Mutating a minibinder against ribosomal protein bS6

The binder covered a β-sheet face of the small ribosomal subunit protein bS6 from Acinetobacter baylyi, together with a neighbouring loop and part of a helix. This surface mixed exposed aliphatic and aromatic side chains with several arginines. The 90-residue minibinder met it mainly through its second and third helices. All structures and binding outcomes described here were predicted by a computational model, and none was measured.

Target sequence: MRHYEIVLLVHPDQSDQVVGMVERYISQIKEADGQIHRLEDWGRRQLAYPINKIHKAHYILMNVECGQTTLDELEELFRYNDAIIRNIIIRREHAITEESLLAKSAEEKRARKAQREEAQQIQDSAEA

Starting binder sequence: DDDEEKTAKELLEMMEEVLEQMKELEKNGFNDKEFIALSILFEQVLNSFFDLFEDGKSDEISEELIDKMLKKFRELMAIKWELVDKFEEQ

Each candidate was made from the reference, the best design up to that point, and compared with it. Mutations always refer to the binder, and residues of bS6 are marked as the target's.

1. F50R/D51T/E63R was far inferior to the starting design by the score. The model could not place it confidently on the target. F50 had packed against target L9, Y49, R86 and I88, while D51 and E63 had formed salt bridges with target R86 and R92, respectively. Bringing arginines up to an arginine-rich surface probably caused repulsion, although the loss of the phenyl ring may also have mattered.

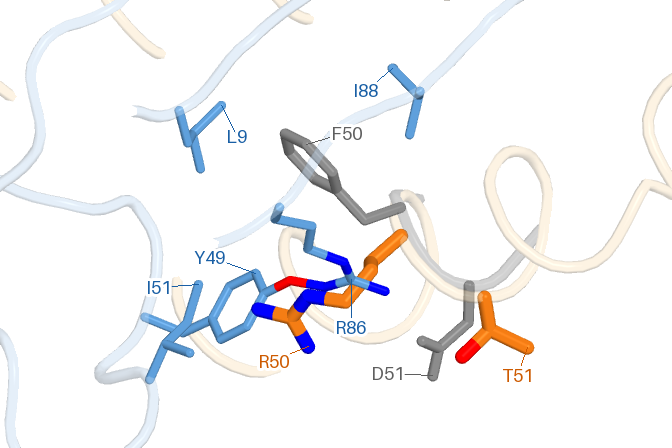
F50R/D51T laid onto the earlier design's pose near target L9, Y49, R86 and I88, with old side chains in gray, new ones in orange and target residues in blue. The close-ups each come from a single predicted structure, whose polar contacts are dashed; only those that persist from model to model count as bonds in the text.

2. F50M/E54A was expected to reduce affinity. Methionine still reached target L9, R86 and I88 but no longer Y49, and alanine gave up the salt bridge from E54 to target R86. Either a less complete hydrophobic fit or the missing charge could have been responsible.

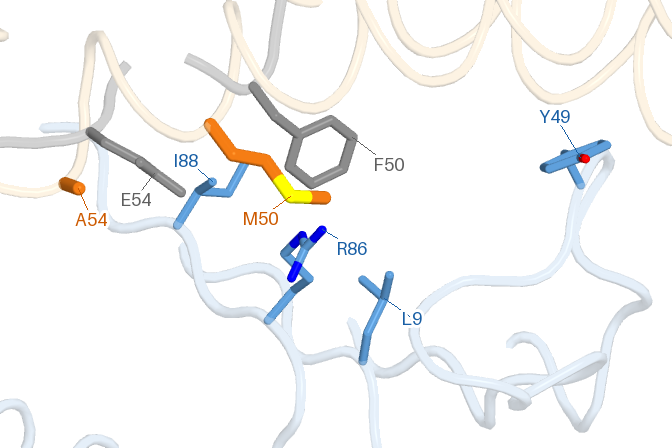
F50M/E54A beside target L9, Y49, R86 and I88.

3. For E43M/W81N, a large fall in affinity was predicted. No reliable binding arrangement emerged. E43 had rested on target Y49, and W81 had lain against target R45, Y59 and L102 while hydrogen bonding to the backbone of target Q46. Small, polar asparagine was unlikely to replace that broad ring, though its effect was not separated from that of E43M.

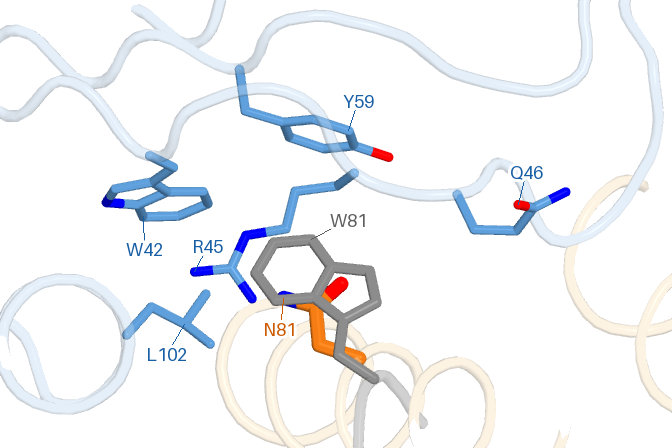
W81N among target W42, R45, Q46, Y59 and L102.

4. E54T/E63R/W81Y also proved far inferior by the score, and its placement was uncertain. It removed the acids that had paired with target R86 and R92, again putting a positive charge at position 63. Tyrosine kept a ring at position 81, so the charge reversal or a poor fit of the new hydroxyl could each have contributed.

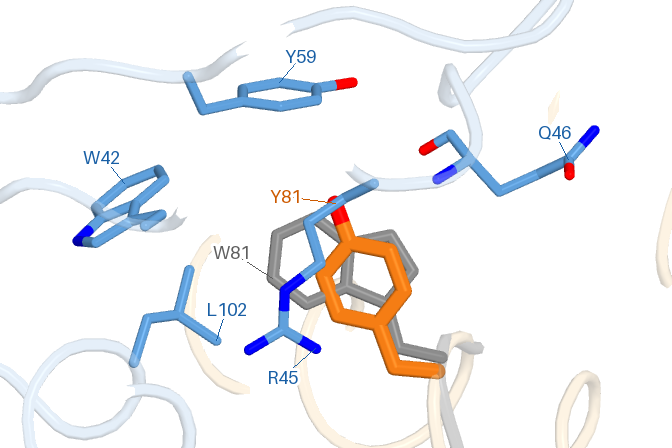
W81Y laid onto the earlier design's pose near target W42, R45, Q46, Y59 and L102.

5. D51E/I66M was expected to reduce affinity greatly. D51 had paired with target R86, and I66 had packed on target I90. Both mutations preserved the general chemistry while lengthening the side chain, yet the model found no convincing complex. The earlier contacts did not explain so large an effect.

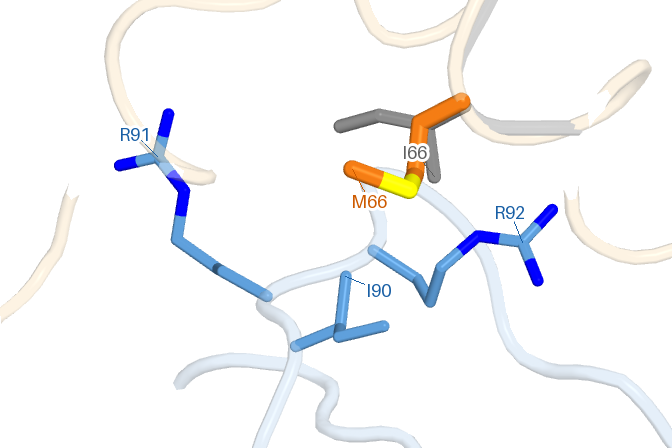
I66M laid onto the earlier design's pose near target I90, R91 and R92.

6. L46D/R74Y was far superior by the score and became the reference. Like the leucine before it, D46 touched target A48, but it also reached target Y49 and formed a salt bridge with target R86, which D51 released. R74 had paired with target E5 at the cost of lying near the like charge of target R38. Y74 instead hydrogen bonded to E5 and kept the packing on target W42 and L102. The gain plausibly came from a well-placed acid, relief of repulsion, or both.

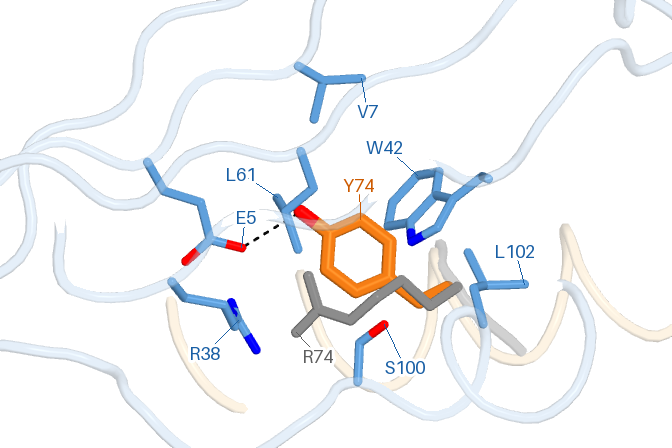
R74Y among target E5, V7, R38, W42, L61, S100 and L102.

7. V84T/E88M left the score essentially unchanged and was not retained. Threonine, similar in shape to valine, lay against target Q46 as before, and residue 88 only grazed that glutamine in either form. This edge of the interface appeared tolerant.

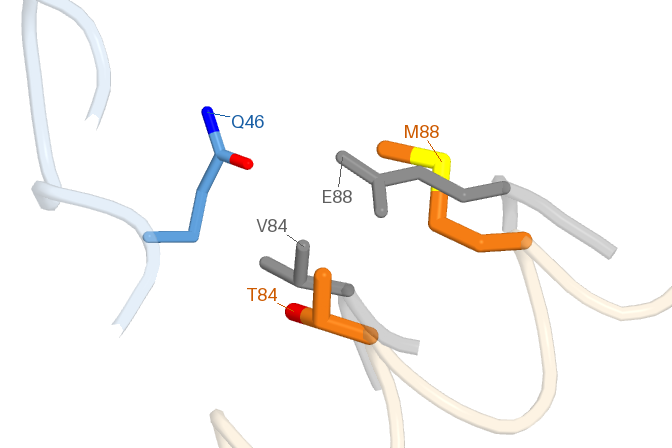
V84T/E88M beside target Q46.

8. With F42L/D59N/V84E, affinity was expected to decline. Leucine scarcely reached target A48, on which F42 had packed, and N59 made a hydrogen bond to target R91 in place of a salt bridge. E84 remained against target Q46. The looser packing and lost charge pair may have outweighed a restored bridge between binder D51 and target R86.

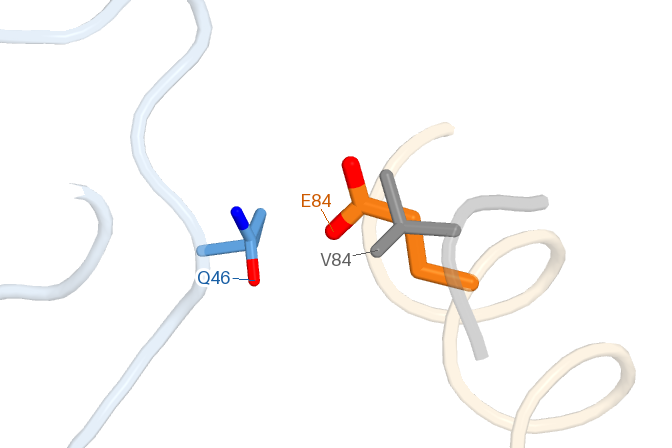
V84E beside target Q46.

9. D59I/D67W/W81Y was far inferior to the reference by the score. The model gave it no dependable position. Hydrophobic residues replaced the aspartates that had paired with target R91 and R92, probably leaving those charges poorly compensated. W81Y again appeared in a large loss, but again alongside the removal of acids, so its own cost remained unknown.

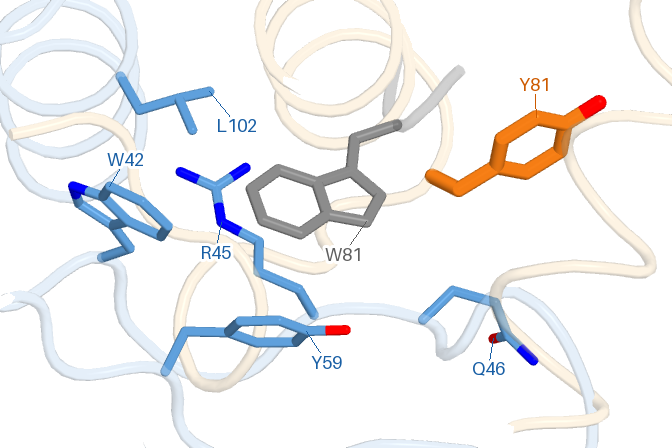
W81Y, from the combination with D59I/D67W, laid onto the earlier design's pose near target R45, Q46, Y59 and L102.

10. F35Y/M77L/A78Y was expected to enhance affinity and was carried forward as the reference. A78 had only brushed target L102, whereas Y78 spread across L101, L102 and S105 of the target helix. L77 kept the contact with target L102 but lost those that methionine had made with target W42 and Y59. Residue 35 made no lasting contact in either form. Added coverage of the helix was the likeliest benefit, although A78Y was not tested alone.

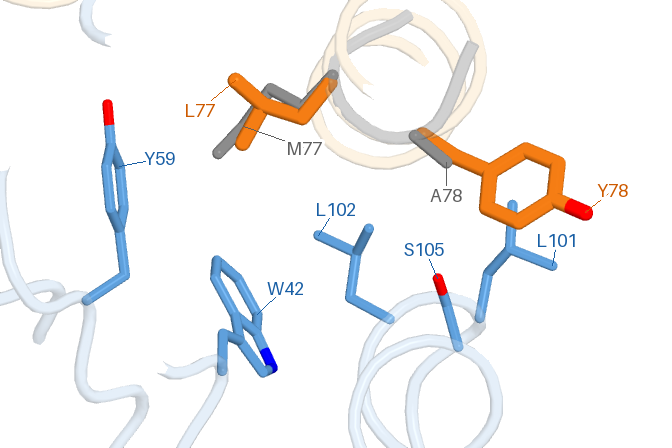
M77L/A78Y among target W42, Y59, L101, L102 and S105.

11. S58P/V84T was about equal to the reference by the score and was set aside. Proline lost the serine's marginal contact with target I90 and R91, and threonine again stood in for valine against target Q46. Neither change seemed to disturb an important interaction.

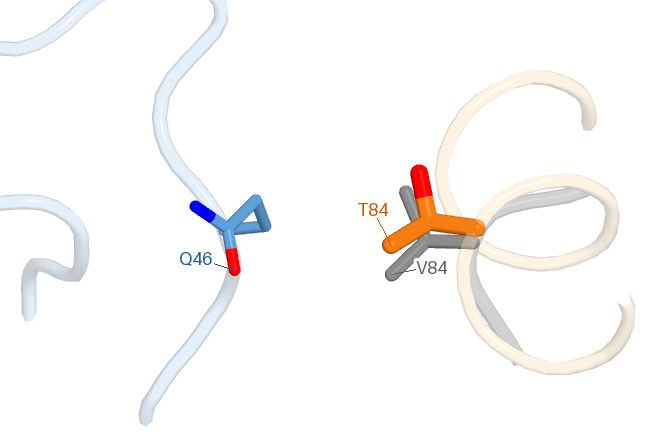
V84T beside target Q46.

12. A large reduction in affinity was expected for I66M/Y74S/Y78N. M66 kept contact with target I90 but not R92. S74 still touched target L102 but lost the hydrogen bond to target E5 and the packing on target W42. N78 hydrogen bonded to target S105 but left both leucines of the helix. Even with a new salt bridge from binder D85 to target K109, polar contacts apparently could not make up for the lost packing.

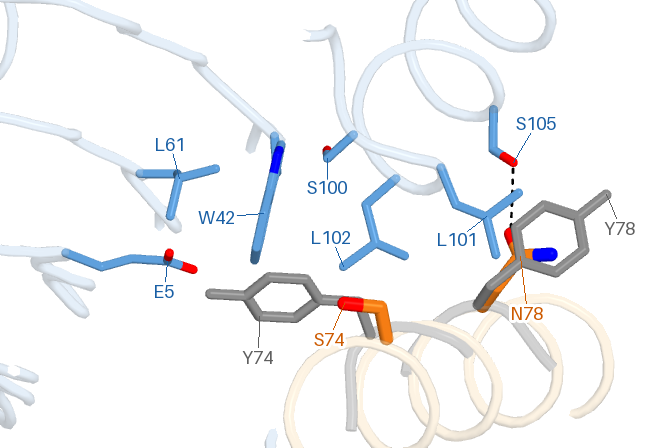
Y74S/Y78N among target E5, W42, L101, L102 and S105.

13. E43Q/F49M/E88Q was inferior by the score. Q43 still lay on target Y49 and Q88 remained peripheral, but M49 lost the hold that phenylalanine had on target I88. Binder E54 also released target R86. The missing ring offered the most direct explanation, though removing negative charge near a basic surface may have added to the loss.

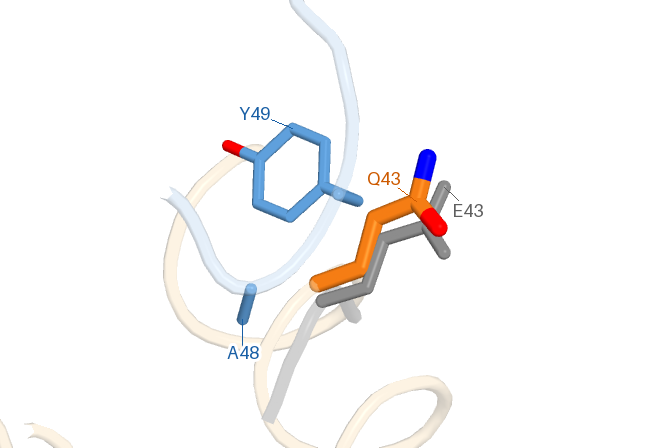
E43Q beside target A48 and Y49.

14. F50M/Y78L was expected to reduce affinity. M50 contacted target R86 and I88, as F50 had, while L78 kept target L101 and L102 but fell short of S105. Since both candidates containing F50M lost ground, a flat ring may have suited this patch better than a flexible chain, but neither candidate isolated the mutation.

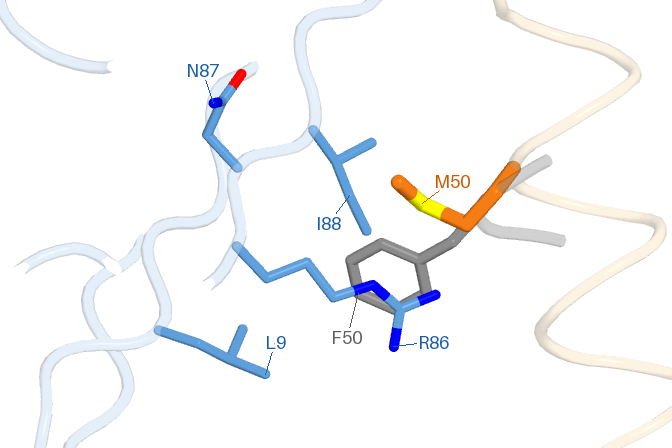
F50M beside target L9, R86, N87 and I88.

15. By the score, D46E/N47G/D51N was inferior. E46 kept the negative charge but lost the salt bridge to target R86 and only skimmed nearby residues, suggesting that side-chain length mattered. Glycine abandoned the hydrogen bond and packing of N47 with target Y49 and may also have weakened the binder helix. N51 made only a faint contact with target R86.

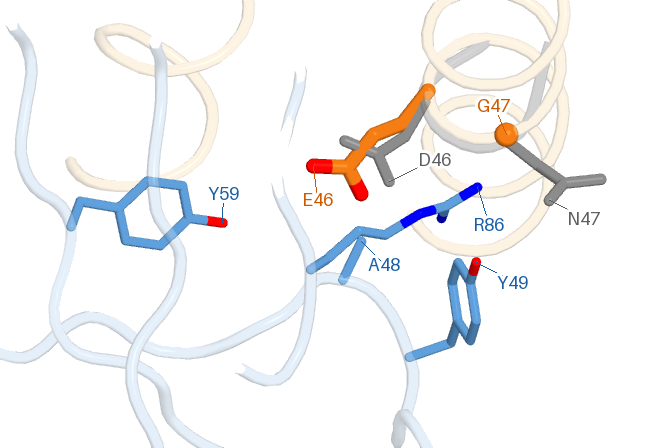
D46E/N47G near target A48, Y49, Y59 and R86.

16. K80I/W81F/D85E was expected to enhance affinity and became the reference. I80 packed on target A48, where lysine had made no lasting contact. F81 stayed against target R45, Y59 and L102, although it lost the tryptophan's contact with target W42 and hydrogen bond to the target Q46 backbone. E85 formed a salt bridge with target K109, which D85 had only approached. The credit could not be divided, but tryptophan was evidently dispensable in this combination. The contrast with the W81Y candidates could have reflected either the hydroxyl or their accompanying mutations.

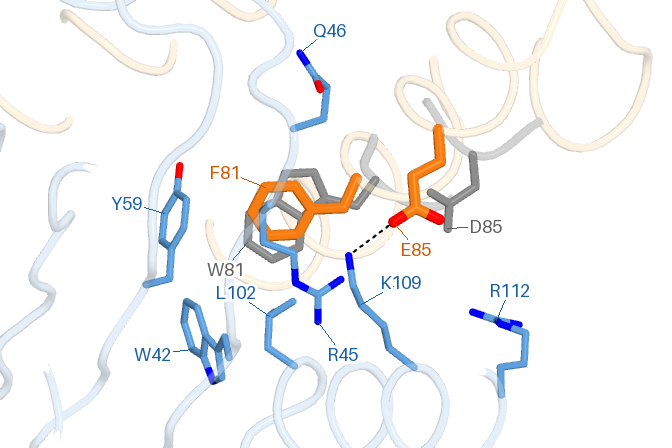
W81F/D85E near target W42, R45, Q46, Y59, L102, K109 and R112.

17. E63K/L77Y/F81K was far inferior by the score, and the model could not settle on a complex. E63 had paired with target R92 and hydrogen bonded to the backbone of target E93. L77 had packed on target W42 and L102, and F81 on target R45, Y59 and L102. The new lysines probably faced repulsion from the arginines, and the larger Y77 may have crowded its site.

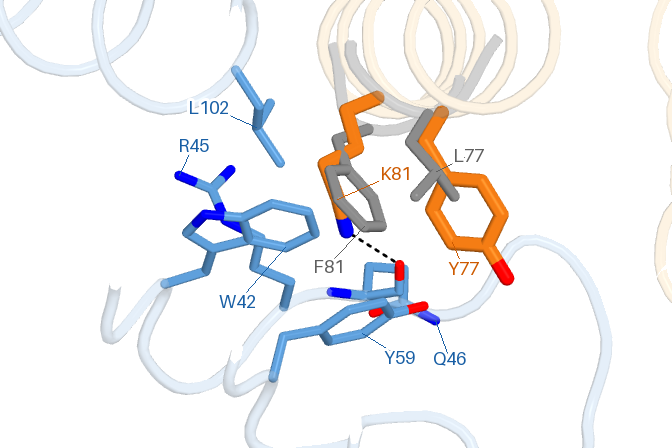
F81K/L77Y near target W42, R45, Q46, Y59 and L102.

The best design overall was candidate 16, which accumulated L46D/R74Y, F35Y/M77L/A78Y and K80I/W81F/D85E. It was far superior to the starting design by the score, and its interface was predicted with confidence.

Final binder sequence: DDDEEKTAKELLEMMEEVLEQMKELEKNGFNDKEYIALSILFEQVDNSFFDLFEDGKSDEISEELIDKMLKKFYELLYIIFELVEKFEEQ

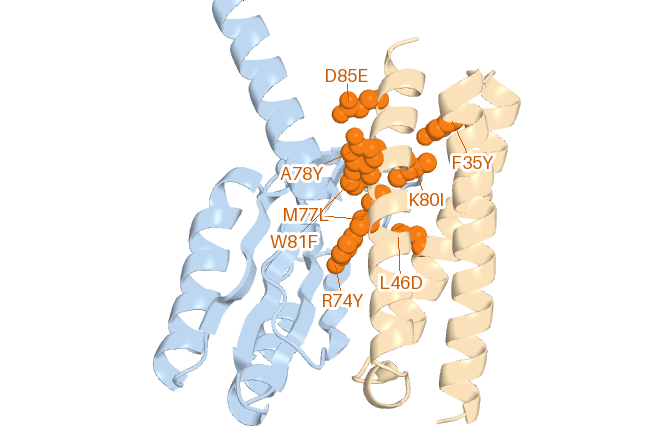
The whole final complex, with the target in pale blue, the binder in pale orange and the side chains that differ from the start as orange spheres.

The predictions favored a binder with a hydrophobic, largely aromatic centre. F49, F50 and F53, with I66 and L70, covered the target strand bearing I88 and I90. Y74, L77, Y78 and F81 covered the region of target W42, Y59, L101 and L102, with Y74 supplying an uncharged hydrogen bond to target E5. F42 and I80 packed against target A48, and N47 hydrogen bonded to target Y49.

Around this centre, the predictions favored acids of suitable reach: D46 for target R86, D59 for target R91, E63 and D67 for target R92, and E85 for target K109. Positions 58, 84 and 88 tolerated some substitution. Although mutations were always tested in groups, the changes to avoid appeared to be positive charge at 50, 63 or 81, small polar residues at 74, 78 or 81, methionine at 49, 50 or 66, and removal of the acids that paired with the target's arginines in the final design.